# Designing a minibinder for glucosyl-3-phosphoglycerate phosphatase

The target is glucosyl-3-phosphoglycerate phosphatase from Alphaproteobacteria: MNDFPKIWFLRHGETEWNAEGRIQGQMESDLTERGIAQAHHQAELVRPILQREAPPCLVSPLRRAQQTAKIALGGAAFDTDPRLAEVQAGVFQGLTRAEIAATYPEIHARAQTNLDLFCAAPEGEGYATFHARVLTLLQALKAPTLIVAHGLWGQVMRGIICGLDYDELADLPNEQGCVYRLENGCETALR

The starting binder is: QLTREQRRKIKRLQRLAEYEATPRGRALAERARALGGNADDDFFDDLDSYLPDVQEARWQRDGNQ

Predicted starting complex, target first:
């Protein structure tokens, strides 16, 4: 059994492409007004954590995570780690689900979750590579850590820590505006 | 006489009902529990409608990551 340090995990706030139902992967769009409000709510949740425990903070290089962290961490310093980037979704990046259904009907028909869909993308990273870089980051952590990253990245991380199989982790909710605390193989959502 | 695929769908429903806590999901999960191994075509028609609707709603709410 792998023993991971305590993690506080924040998914970035809502973006324009989230609101439009358009796949981002490693492409970018800005936080919406709702996304900014979500990051401010995360700031309220995170403030006592930063004051009491002051963990190192790691943030995805993608702009939406950087924007969220600048708000949510209230000016606290953070480091950028490229292993925190969302899954690279190849030719699906920039497309809506309807456009994927029209142009890749067999892949779309077989996908039962967002994780299925993103990881099946032609020219994309794929699940094995994505899982490996998430696991490698987690194994490198030496102390309790705060992470700001993405929905699918978070599902895989939560699955690894909580001992979930693929079907279980692919069904995890990806709530924006909360903080997931991962400790002793369990997760708690702070709201 | 439930197939392996049908049992997998019911298990998925039960997980989603726990996480989502929607009235429709809870009602379907209670129906699945009450029917047990006697779940029939009408139940699976409903479930096959529900699972894609949940994923679409998550898509709209949670975005495309």
């Amino acid at each position: 059994m792998n023993d991971f340090p305590k993690i506080w995990f924040l998914r970035h706030g809502e973006t324009e492409w989230n609101a439009e139902g358009r796949i981002q992967g490693q492409m970018e769009s800005d936080l919406t007004e709702r996304g900014i409000a979500q990051a401010h709510h995360q700031a309220e949740l995170v403030r006592p954590i930063l004051q009491r425990e002051a963990p190192p903070c790691l943030v995805s290089p993608l702009r939406r995570a950087q924007q969220t962290a600048k708000i949510a961490l209230g000016g606290a310093a953070f480091d950028t780690d490229p292993r925190l980037a969302e899954v690279q979704a190849g030719v699906f990046q920039g497309l809506t689900r309807a456009e994927i259904a029209a142009t890749y009907p067999e892949i779309h028909a077989r996908a039962q979750t967002n994780l299925d869909l993103f990881c099946a993308a032609p020219e994309g990273e794929g699940y094995a590579t994505f899982h490996a870089r998430v696991l490698t980051l987690l194994q490198a952590l030496k102390a309790p850590t705060l992470i700001v990253a993405h929905g699918l990245w978070g599902q895989v991380m939560r699955g690894i820590i909580c001992g979930l199989d693929y079907d279980e982790l692919a069904d995890l909710p990806n709530e924006q505006g909360c903080v997931y605390r991962l400790e002793n193989g369990c997760e708690t959502a702070l709201r | 006489q439930l197939t392996r695929e049908q049992r997998r769908k019911i298990k998925r429903l039960q997980r989603l009902a726990e996480y989502e806590a929607t009235p429709r999901g809870r009602a379907l999960a209670e129906r699945a529990r009450a029917l047990g191994g006697n779940a029939d075509d009408d139940f699976f028609d409903d479930l096959d409608s529900y699972l894609p609707d949940v994923q679409e709603a998550r898509w709209q709410r949670d975005g495309n990551q």

All structures and outcomes here are computed predictions, and none has been measured.

## Helix 1 and the tail

In binder helix 1, R8 and R12 form salt bridges with target D167 and D171 respectively, and R12 hydrogen-bonds to the target's Q112 backbone. Are R8I and R12M worth making?

Probably not: binding is predicted to fall, and the starting design remains the reference for comparison. The variant cannot be placed confidently, plausibly because hydrophobic side chains cannot pair with the aspartates.

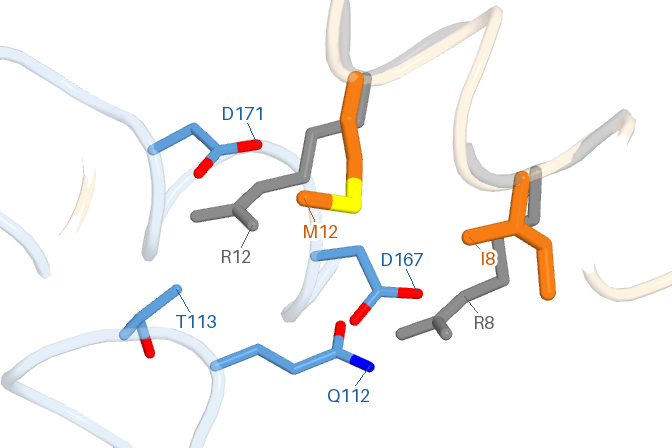
R12M and R8I laid onto the reference pose near target Q112, D167 and D171, with old side chains gray, new ones orange and target residues blue. Each close-up shows one of several predicted models, with close polar atoms joined by dashes; the text goes by what most predictions agree on, which may be fewer bonds.

Binder Q55, in helix 3, only grazes the target, while N64, in the C-terminal tail, hydrogen-bonds to the backbone of target G21 and R22. Tighter or looser binding after Q55D and N64F?

Looser, by prediction, so neither is kept. No reliable pose emerges. Phenylalanine cannot make asparagine's hydrogen bonds, though the added charge at 55 could also be responsible.

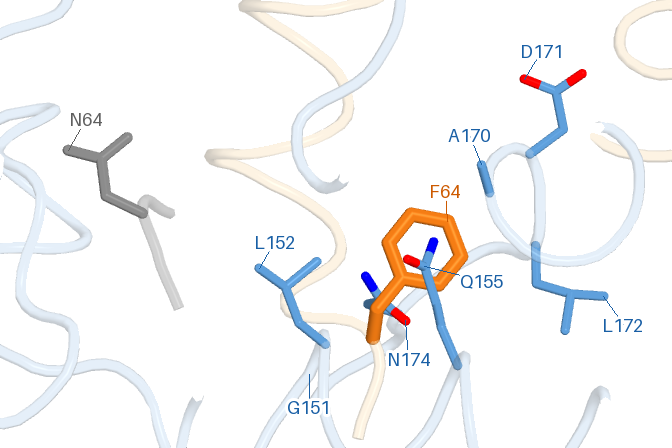
N64F laid onto the reference pose near target G151, L152 and N174.

## The loop around position 38

Binder N38 sits in a loop with no lasting target contact. Is N38R worth pursuing?

Yes, it is predicted to bind far better and becomes the reference. R38 makes no lasting contact either. Elsewhere, binder R58 gains a salt bridge with target D171, and binder W59 trades target L117 for T113 and a hydrogen bond to N114, while the tail loses some contacts. The effect seems indirect, and the contacts do not reveal its cause.

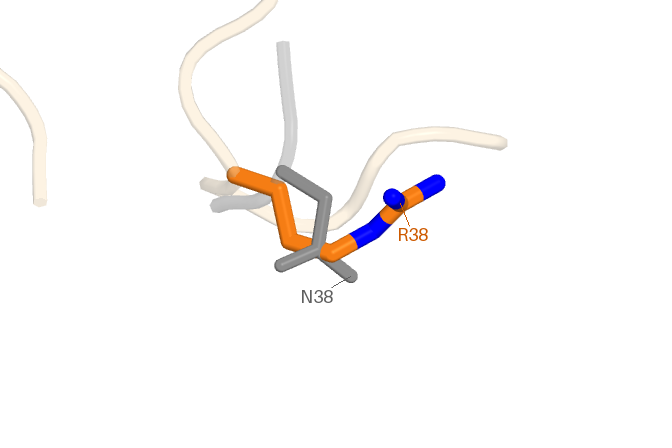
N38R with the old binder laid onto the new pose and no target residue close enough to draw.

## The face toward target D171

Binder R15, in helix 1, packs against target E168 and hydrogen-bonds to the D167 backbone. Both it and R58, in helix 3, form salt bridges with target D171. Are R15L and R58D worth trying?

Probably not: a large loss of binding is expected, and the reference stands. The pose becomes uncertain. Removing positive charges and adding a negative one likely suits this acidic patch poorly.

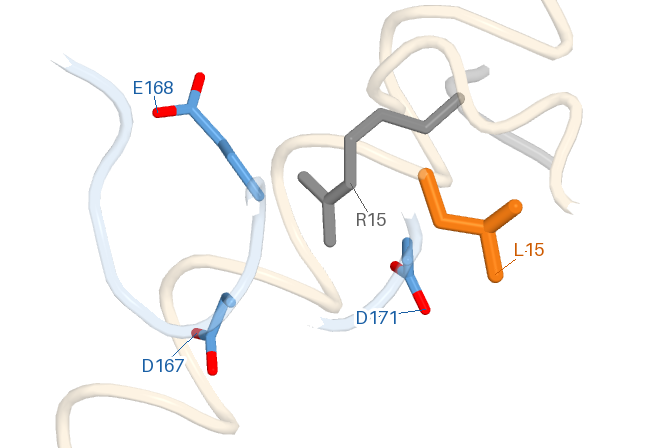
R15L laid onto the reference pose beside target D167, E168 and D171.

Binder Y19, in helix 1, rests on target D171, L172 and P173, and the terminal Q65 rests on target F118. Does binding tighten or loosen with Y19A and Q65G?

It is predicted to loosen sharply, so both are dropped. No dependable placement is found. Each replacement strips away most or all of a side chain, probably costing packing at separate sites.

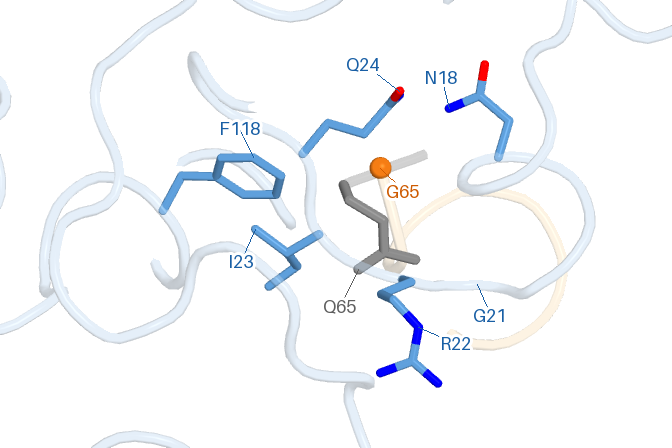
Q65G laid onto the reference pose near target N18, Q24 and F118.

Is a design with R15F and R58Q worth pursuing, given that both binder arginines pair with target D171?

No, its modelled binding is far worse, and it is set aside. Its position on the target is unresolved. This time no negative charge is added, which suggests that losing the arginines is damaging enough.

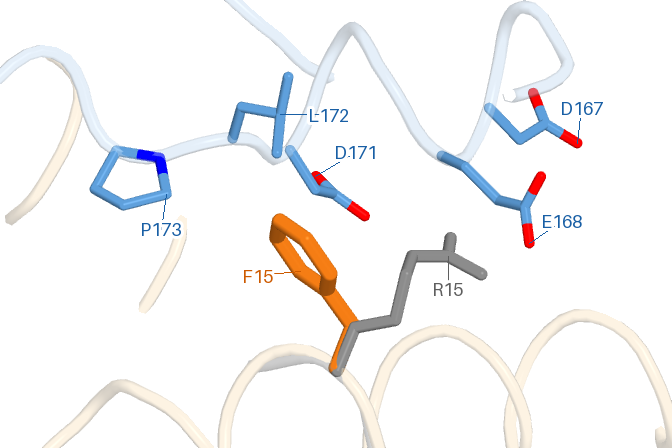
R15F laid onto the reference pose near target D167, E168 and D171.

Binder L16, in helix 1, packs against target D171, whose backbone and side chain both engage binder R58. Would L16I with R58Y pay off?

Probably not: predicted binding drops steeply, and the reference stays. Again there is no trustworthy pose. Tyrosine cannot form the salt bridge, and β-branched isoleucine is less suited to a helix than leucine, so either might contribute.

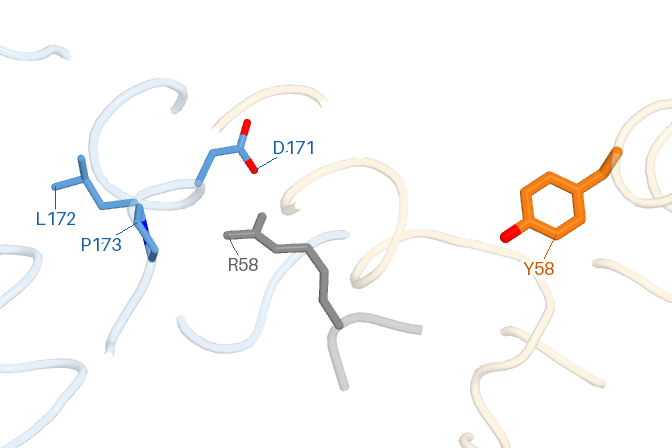
R58Y laid onto the reference pose beside target D171, L172 and P173.

Binder R8 pairs with target D167, and binder Y19 covers target D171 through P173. Tighter or looser after R8L and Y19R?

Much looser, the prediction says, and neither is retained. L8 makes no steady contact, and R19 packs only on target L172. The lost salt bridge and reduced packing probably outweigh new contacts from binder R58 and D62.

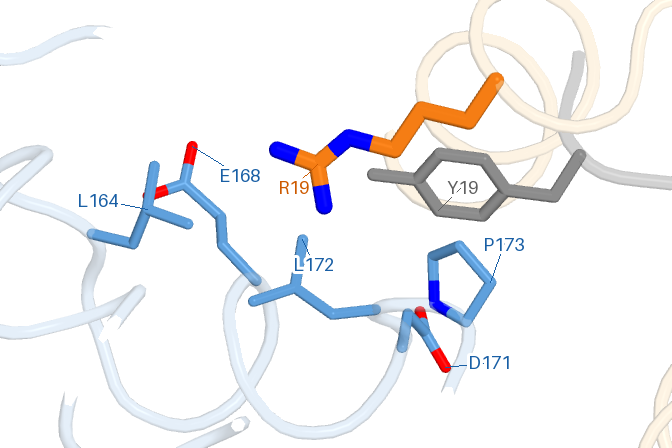
Y19R near target E168, D171, L172 and P173.

Binder Y19 lies across that same patch, while N64 now just brushes target N114. Is Y19R with N64Q worth pursuing?

No, it is expected to bind worse, so the reference holds. R19 hydrogen-bonds to the target's D171 backbone and touches P173, while Q64 reaches target G21 and R97. Both designs containing R19 lose ground, hinting that a flat ring suits this surface better, though neither isolates the replacement.

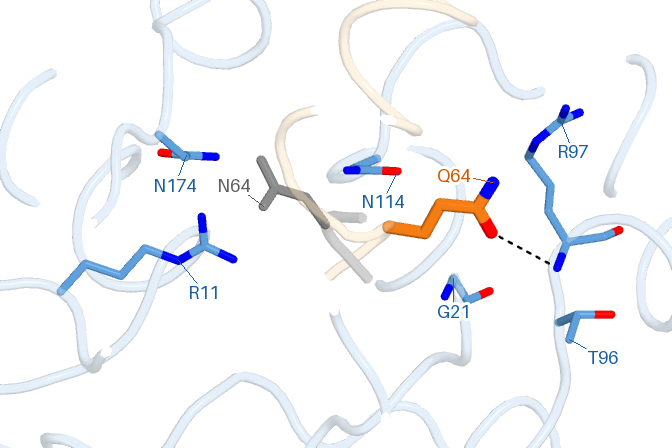
N64Q near target G21, R97 and N114.

## The end of helix 3 and the tail

Binder I10, in helix 1, has no steady target contact, and Q65 packs on target F118. Are I10V and Q65D worthwhile?

Probably, yes. A gain in binding is predicted, and this design becomes the reference. V10 still makes no steady contact. D65 hydrogen-bonds to target N18 and packs against E86 despite their like charges, and the backbone of binder D62 gains a hydrogen bond to target R11. A carboxylate may suit this polar pocket, with target R11 and R64 offsetting the repulsion, but a contribution from V10 cannot be excluded.

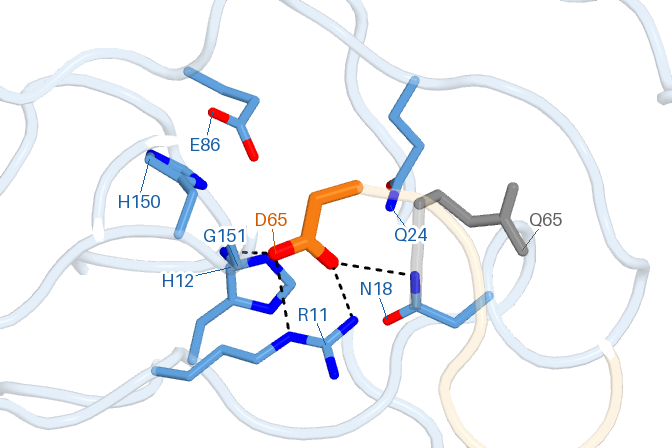
Q65D near target R11, H12, N18 and E86, with the old binder laid onto the new pose.

Binder R58 now hydrogen-bonds to the backbone of target D171. Tighter or looser binding after R58K alone?

Far looser in the model, so arginine stays. K58 keeps both the positive charge and that hydrogen bond, so the contacts do not explain the loss. Arginine's broad guanidinium group may offer a geometry that lysine cannot, which would also fit the losses in designs with aspartate, glutamine or tyrosine here.

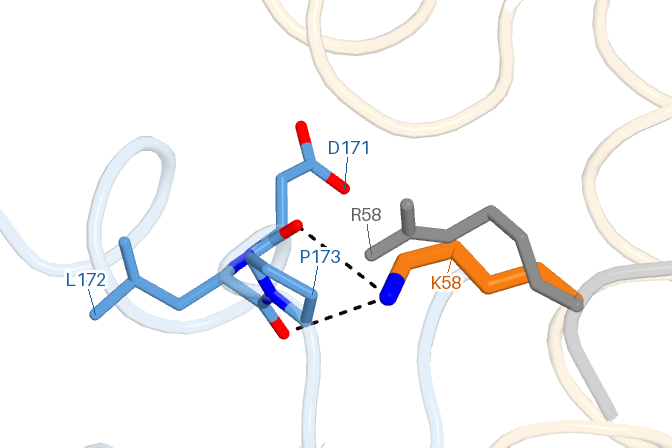
R58K beside target D171, L172 and P173.

Binder D62, in helix 3, hydrogen-bonds through its backbone to target R11, and N64 packs on target N114. Is the design with D62E and N64H worth pursuing?

Yes, better binding is predicted, making it the new reference. E62 keeps the R11 bond, packs on target P173 and N174, and hydrogen-bonds to the N174 backbone. H64 hydrogen-bonds to target N114 and the G21 backbone while packing against I23, R97 and F118. Glutamate's extra reach and histidine's polar ring could each help.

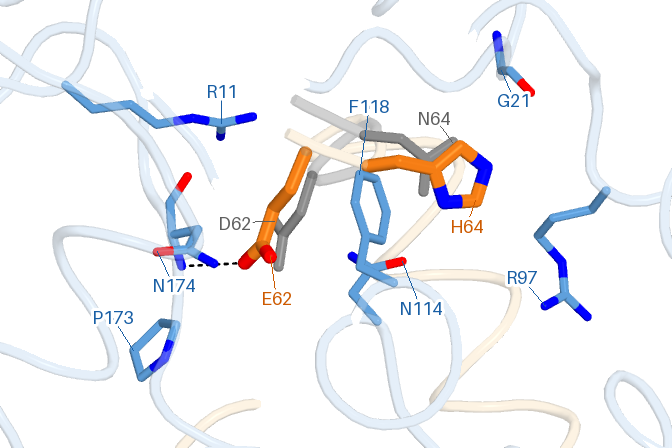
N64H and D62E among target R11, G21, N114, F118 and N174.

With binder H64 nestled among target G21, I23, R97, N114 and F118, is H64S worth making?

Not for binding: essentially no change is expected, and H64 stays. S64 retains a backbone hydrogen bond to target N114 and packing on F118, while binder R12 gains packing on target Q112. The ring's extra contacts therefore seem dispensable. That hints that E62 mattered in the preceding gain, although D62E is never tested alone.

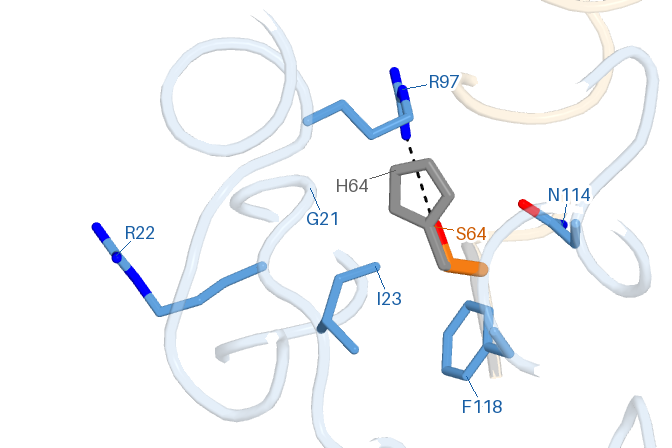
H64S near target G21, I23, R97, N114 and F118.

Binder R12 links the target's Q112 backbone to D171, and R58 hydrogen-bonds to the backbone of target D171 and L172. Tighter or looser with R12M and R58D?

A great deal looser, as computed, and both are discarded. The binder has no convincing pose. Methionine cannot form the salt bridge, and aspartate probably repels target D171 while offering its backbone no donor.

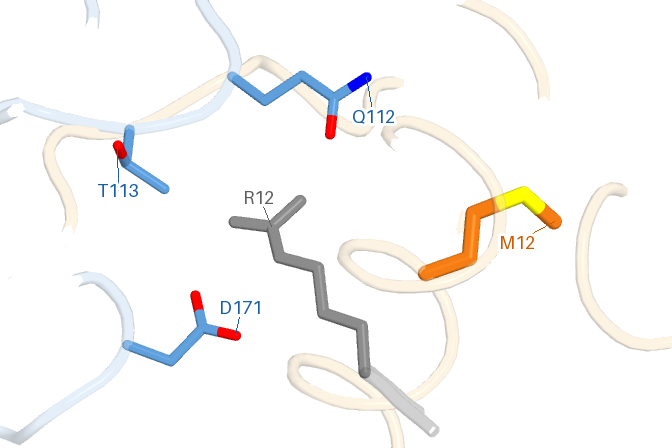
R12M laid onto the reference pose near target Q112, T113 and D171.

Binder H64 lies between target G21 and N114. In this reference, binder D65 forms a salt bridge with target R64 and hydrogen bonds with H12, Q24 and G25. Is H64N with D65G worth pursuing?

No, predicted binding is far weaker, and the reference is unchanged. N64 keeps the G21 bond and some packing but loses target N114, while G65 only skims the pocket. Since serine is tolerated at 64, losing the aspartate is the likelier cause.

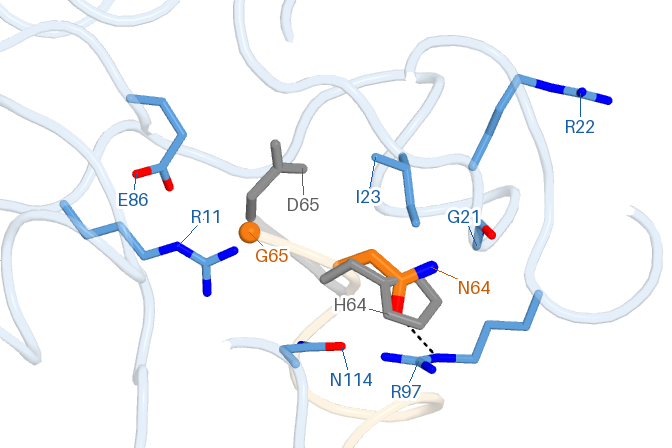
H64N and D65G near target R11, G21, E86 and N114.

Binder Y19 packs on target D171, L172 and P173, and D65 pairs with target R64. Are Y19S and D65Q worth a try?

Probably not: binding is predicted to fall a long way, so neither carries forward. S19 has no steady contact. Q65 hydrogen-bonds to target N18, Q24 and G151 but lacks the salt bridge, and binder H64 loses some hydrogen bonds. Weakening both sites probably outweighs the salt bridge that binder R58 regains with target D171.

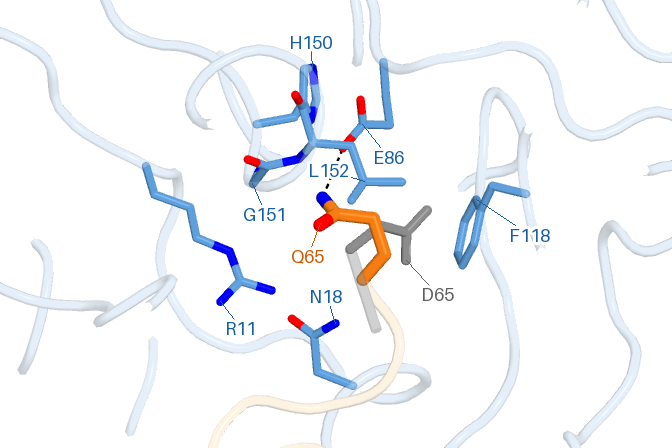
D65Q near target N18, E86, F118 and G151.

Binder H64 bonds to target G21 and N114, and D65 to target Q24 and R64. Tighter or looser after H64S and D65Y?

Looser, according to the prediction, so the reference remains. S64 shifts toward target W17, N18 and R22. Y65 packs widely, including on target R11, F118 and L152, and hydrogen-bonds to N174, but the R64 salt bridge disappears and binder E62 loses its hold on N174. Because H64S alone changes little, tyrosine is the likely cause, perhaps by displacing E62 as well as removing a charge.

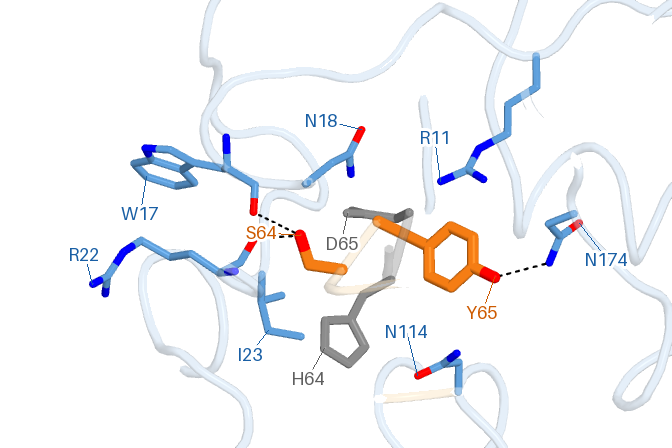
D65Y and H64S near target R11, W17, N18, R22 and N174.

## The whole interface

The best design carries I10V, N38R, D62E, N64H and Q65D. It has a confidently modelled interface and is predicted to bind far better than the start: QLTREQRRKVKRLQRLAEYEATPRGRALAERARALGGRADDDFFDDLDSYLPDVQEARWQREGHD

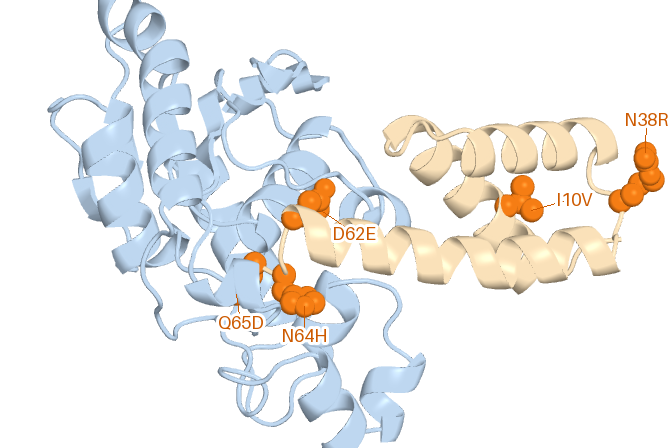
The final complex, with the target pale blue, the binder pale orange and side chains that differ from the start as orange spheres.

The predictions favor arginines at binder positions 8, 12, 15 and 58, facing the target's acidic stretch from D167 to D171. Evidence is most direct at 58, where even lysine is far worse; the others are only replaced in pairs. Beside them, Y19 supplies a ring against target L172 and P173, and L16 packs on D171. Binder W59, never varied, rests on target R97, T113 and N114.

At the C-terminal end, the predictions favor glutamate at 62, reaching target N174, and aspartate at 65, near target Q24 and R64. Position 64 accepts histidine or serine. Arginine at 38 is strongly favored without any steady target contact, whereas valine at 10 has no demonstrated benefit of its own.

The predictions argue against neutral or acidic replacements for the interface arginines, against giving up the ring at 19, and against glycine, glutamine or tyrosine in place of D65.